The target is a DUF2383 domain-containing protein from Dyadobacter.

Target sequence: MENVKDIVKQVIKIWRLFKTQQSALAVAMRQDVSYEMRNLLSRDYMICLVIKKEMANLYDSLKCCMRDGCITRPDQHYADTTVPSDDVNMAFSKIVNVHQQIITEYRILLDLIKDTSINASILHQHLDQMEKMSEDLSARPPALIL

Starting binder: MRSSKSKYQRQFLRNFLDYLDQYLRQKGYPDITPEEFLDVFRDLIEDDEEFQSILERFDEDEIEEIIEEVLQ

Every structure and binding change here came from a prediction model's assessment of each variant, and none was measured.

## Round 1: Y8F and L44K

Note that Y8F and L44K together were expected to weaken the complex. In the binder's first helix, Y8 had hydrogen-bonded to target D32 and rested against R38, while in its second helix, L44 had covered target L49 and V50. The mutations removed a hydroxyl and brought a charge to a hydrophobic patch. The model could no longer place the binder reliably, and either change might have been responsible.

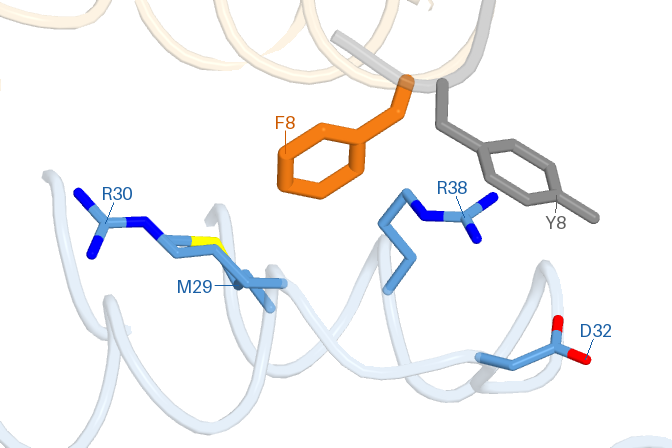
Y8F is shown near target M29, R30, D32 and R38, with the old side chain gray, the new one orange and target residues blue. Only one of the repeated predictions is pictured each time, with dashes for its possible hydrogen bonds; the text counts only contacts that most of the models share.

## Round 2: L20Y

Here we examined L20Y, and predicted binding was essentially unaffected. In the first helix, leucine had touched target M46, and tyrosine reached V50 as well. There seemed to be room for a ring but little reward for it, so we kept the starting design.

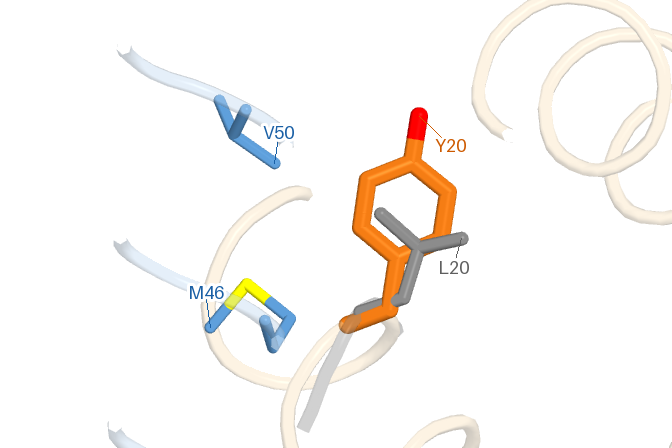
L20Y is shown with target M46 and V50.

## Round 3: M1P and Y23F

For predicted binding, M1P with Y23F was about neutral. The binder's first residue made no lasting contact in either form. In the first helix, F23 still lay against target M46 and V50 but lacked the tyrosine's hydrogen bond to E54, suggesting that this bond was dispensable. Neither mutation was kept.

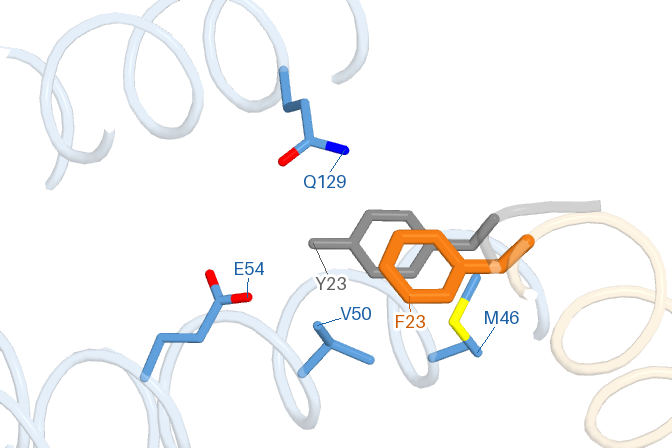
Y23F is shown with target M46, V50, E54 and Q129.

## Round 4: S53A

The takeaway for S53A was that modelled binding held steady. Neither small side chain at this position in the binder's third helix made a consistent contact with the target. Binder F16 lost touch with target Y45 at no evident cost, and the serine stayed.

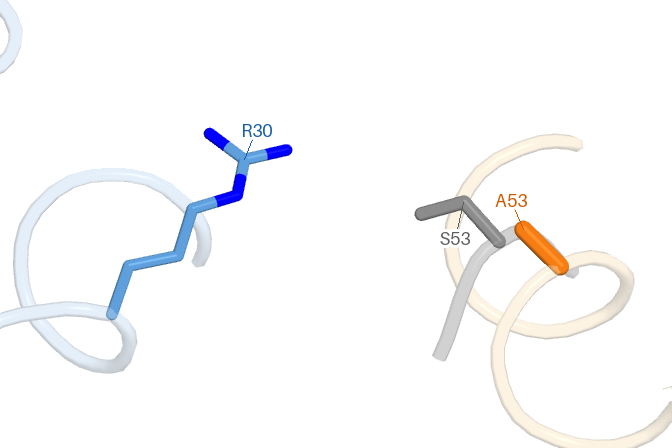
S53A is shown with target R30.

## Round 5: D47H

We saw that D47H was expected to leave the complex much as it was. D47, in the loop after the binder's second helix, had sat near target D75, another negative charge. Histidine removed that pairing but found no stable partner. The repulsion had probably been mild, and the mutation was set aside.

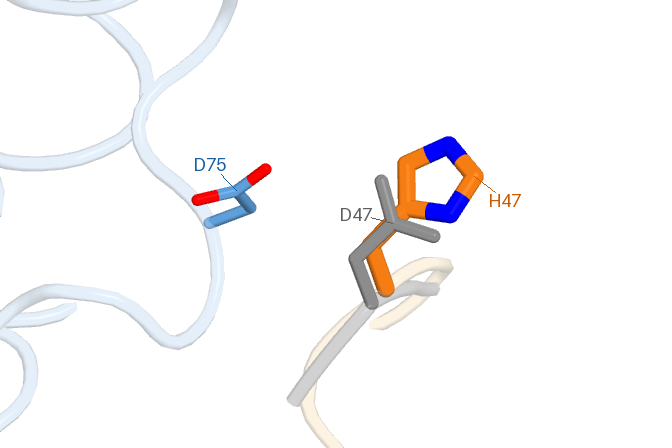
D47H is shown with target D75.

## Round 6: I45F

Next we examined I45F, which diminished predicted binding. In the binder's second helix, isoleucine had only grazed target L49, whereas phenylalanine settled against L49 and V50. However, binder L44 lost those same partners, and binder D43 lost its salt bridge to target K53. The ring apparently displaced better-fitting neighbours, so we dropped it.

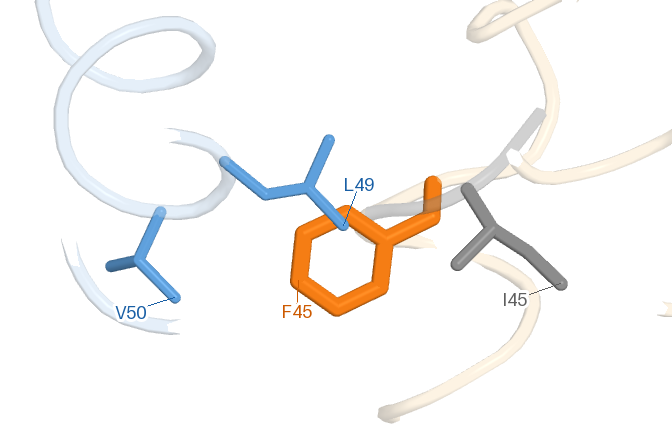
I45F is shown with target L49 and V50.

## Round 7: Y8I and Q11E

For predicted binding, Y8I with Q11E was beneficial, and this variant became the running best. Both positions lay in the binder's first helix. I8 gave up the tyrosine's hydrogen bond to target D32 but stayed against R38. E11 kept the glutamine's contact with target Y35 and added packing and a salt bridge with R38. Pairing an acid with that arginine was a plausible source of the gain, though we could not divide the credit between the mutations.

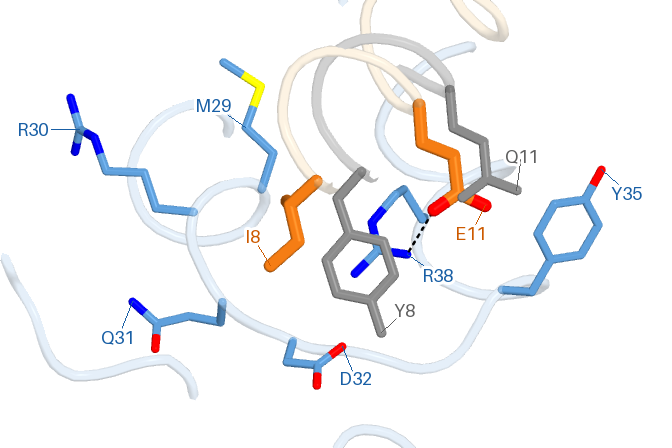
Y8I and Q11E are shown with target M29, R30, Q31, D32, Y35 and R38.

## Round 8: D48L and I54L

The takeaway for D48L with I54L was that modelled binding deteriorated sharply. In the running best, the binder's loop residue D48 hydrogen-bonded to target Y45, nestled against Y45 and L49, and formed a salt bridge with K52. I54, in the third helix, merely brushed target M29. With both replaced, no dependable binding arrangement emerged. Leucine could make neither of the aspartate's polar bonds, which made D48L the likelier cause, but the pair left that unproven.

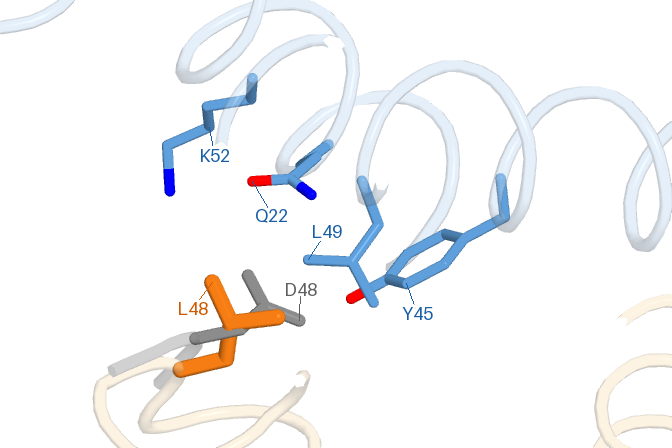
D48L is shown with target Q22, Y45, L49 and K52.

## Round 9: E11K and E46R

Together, E11K and E46R were expected to leave the complex roughly unchanged, and neither was kept. Binder K11 still leaned on target R38 but lost the salt bridge and the contact with Y35. In the second helix, binder E46 had hardly reached target K53, and arginine put a like charge beside it. Meanwhile, binder I8 moved from target R38 to Q31, and binder F12 picked up target L41. Those shifts might have compensated, but the contacts did not fully explain the result.

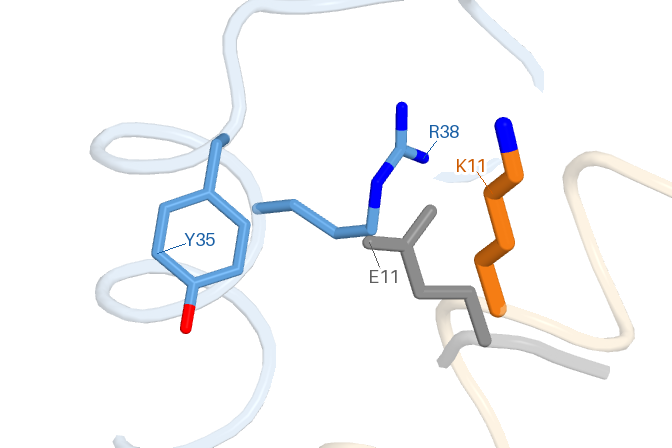
E11K is shown with target Y35 and R38.

## Round 10: I8M and F16W

Here we examined I8M with F16W, and predicted binding was greatly diminished. In the first helix, M8 kept target R38 and added R30. Binder F16 had sat against target Y45, M46 and L49; tryptophan lost L49, gained M29 and S42, and hydrogen-bonded to the S42 backbone. Binder E50 also lost target A26. The larger ring may have disturbed the fit despite its extra contacts, although the methionine could have contributed. Both were discarded.

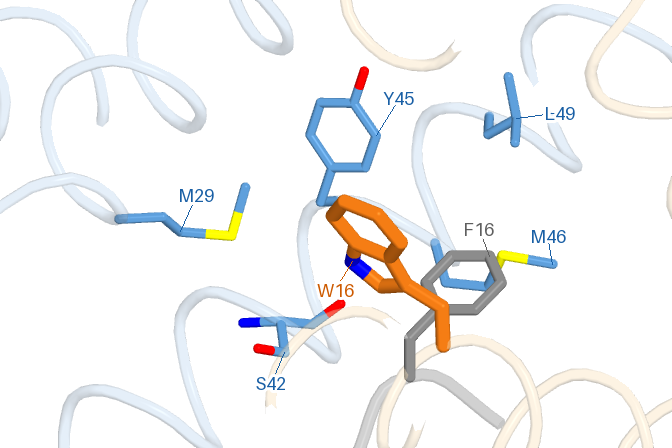
F16W is shown with target M29, S42, Y45, M46 and L49.

## Round 11: D48F

For predicted binding, D48F was severely detrimental. As in round 8, the model found no convincing placement for the binder, but now this loop position alone had changed. Phenylalanine, like leucine, could replace neither the hydrogen bond to target Y45 nor the salt bridge to K52. The site appeared to need a compact polar group, so D48 stayed.

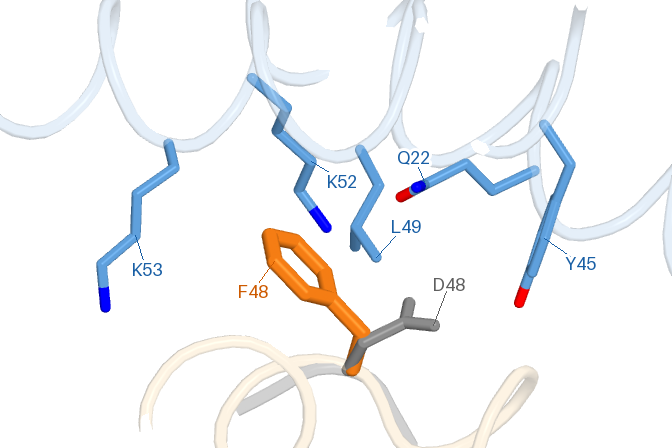
D48F is shown with target Q22, Y45, L49, K52 and K53.

## Round 12: F51W

The takeaway for F51W was that modelled binding deteriorated. In the binder's third helix, both rings lay against target Y45, so the extra bulk gained no new partner, while binder Y19 lost its packing against target N39. Tryptophan perhaps nudged the binder out of position, and we retained phenylalanine.

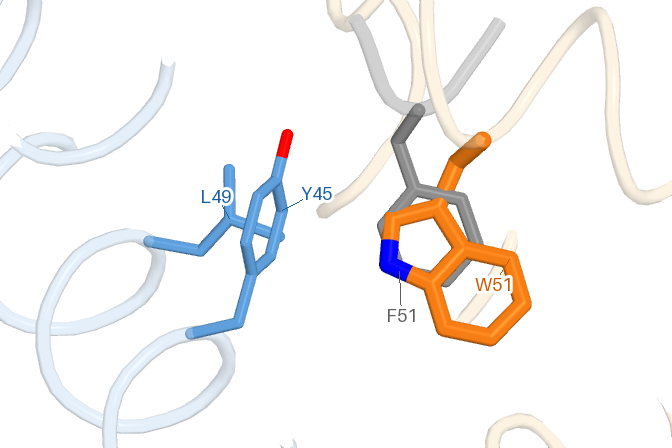
F51W is shown with target Y45 and L49.

## Round 13: E46Q

Note that E46Q was expected to make little difference to the complex. Like the glutamate before it, this second-helix glutamine scarcely met target K53. As in round 9, charge here seemed unimportant, and the running best stood.

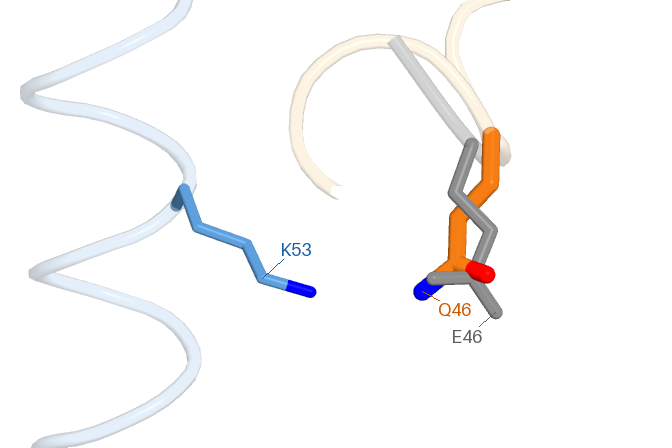
E46Q is shown with target K53.

## Round 14: S53W

We then examined S53W, which enhanced predicted binding and joined the running best. From the binder's third helix, tryptophan reached target R30, which neither serine nor alanine had engaged. A broad aromatic ring suits arginine's long chain and flat, charged tip, and this added contact probably explained the gain.

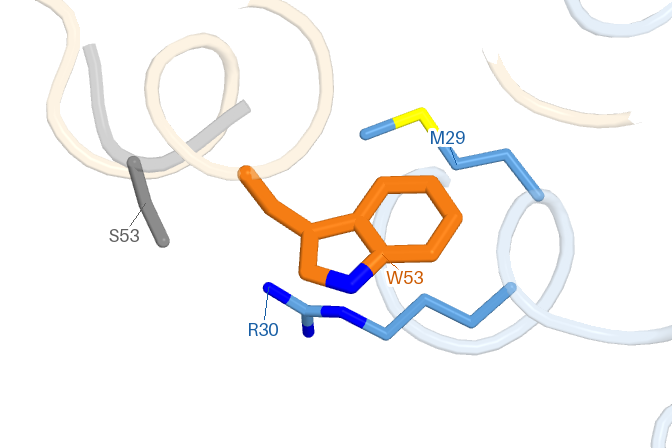
S53W is shown with target M29 and R30.

## Round 15: E11K

For predicted binding, E11K on its own was detrimental. Binder E11 had touched target Y35 and formed a salt bridge with R38. Lysine lost both and pressed a positive charge against that arginine, and binder I8 also lost hold of R38. This suggested a preference for the acid, so E11 stayed. The preference seemed to depend on context, since round 9 had tolerated lysine alongside E46R and without binder W53.

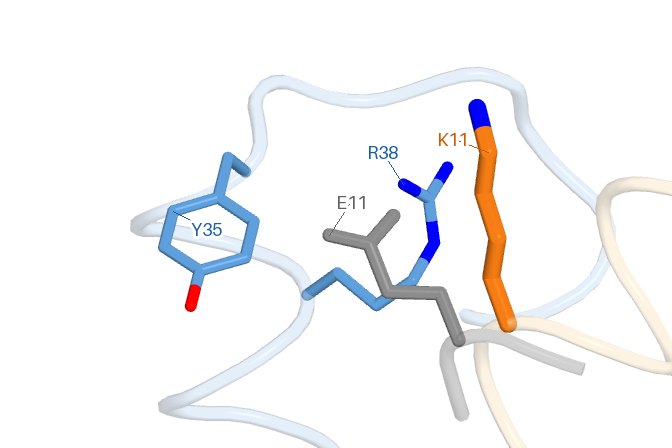
E11K is shown with target Y35 and R38.

## Round 16: Y19A

The takeaway for Y19A was that modelled binding improved, and we kept the mutation. In the binder's first helix, tyrosine had hydrogen-bonded to target N39 and lain against N39, R43 and M46. Alanine retained only R43 and M46, but binder N15 gained a hydrogen bond to target Y35, and binder Y23 reached target I47. Removing bulk may have let the whole helix seat better.

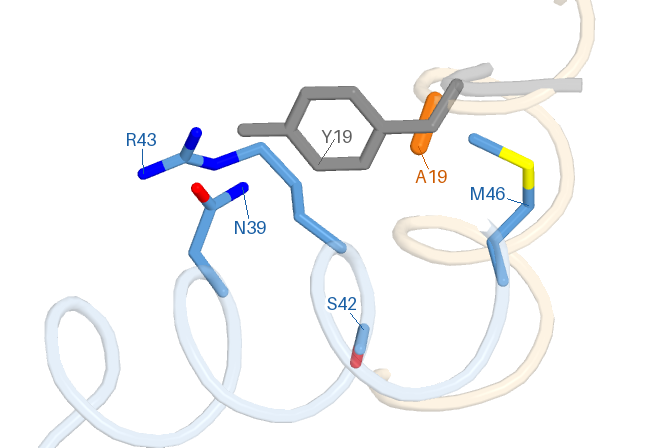
Y19A is shown with target N39, S42, R43 and M46.

## What the predictions favored

The best design overall carried Y8I, Q11E, Y19A and S53W. Its predicted binding was far better than that of the start, and its interface was modelled with confidence.

Final binder: MRSSKSKIQREFLRNFLDALDQYLRQKGYPDITPEEFLDVFRDLIEDDEEFQWILERFDEDEIEEIIEEVLQ

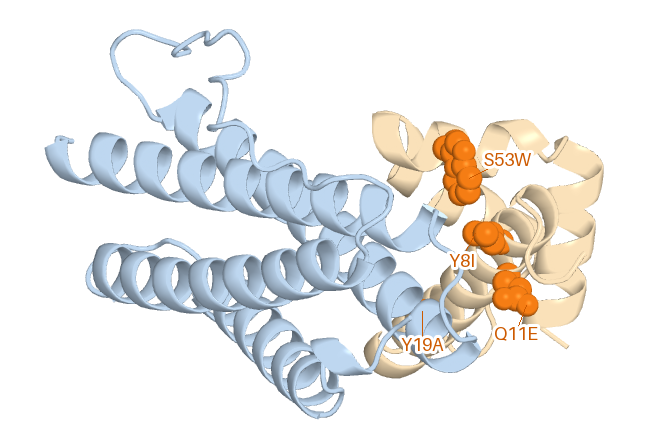
The final complex is shown with the target pale blue, the binder pale orange and side chains that differ from the start as orange spheres.

The predictions favored a hydrophobic centre, with binder F12, F16, L20, Y23, L44 and F51 covering the target surface around M29, Y45, M46, L49 and V50. Around it, they favored acids facing positive charges: binder E11 at target R38, and binder D43 at target K53. Binder D48 appeared especially important, holding its hydrogen bond to target Y45 even though the K52 salt bridge was absent from the final model. They also favored a large aromatic at binder 53, against target R30, and a small residue at binder 19, against target R43 and M46. Isoleucine served well at binder 8, though it was never tested alone.

The changes to avoid were bulky hydrophobic residues at binder 48, larger side chains at binder 45 and 51, and lysine at binder 11 once W53 was present. Binder L44K and F16W were suspect, but appeared only in pairs. Throughout, a mutation's predicted value seemed to depend less on adding contacts than on preserving the fit of its neighbours.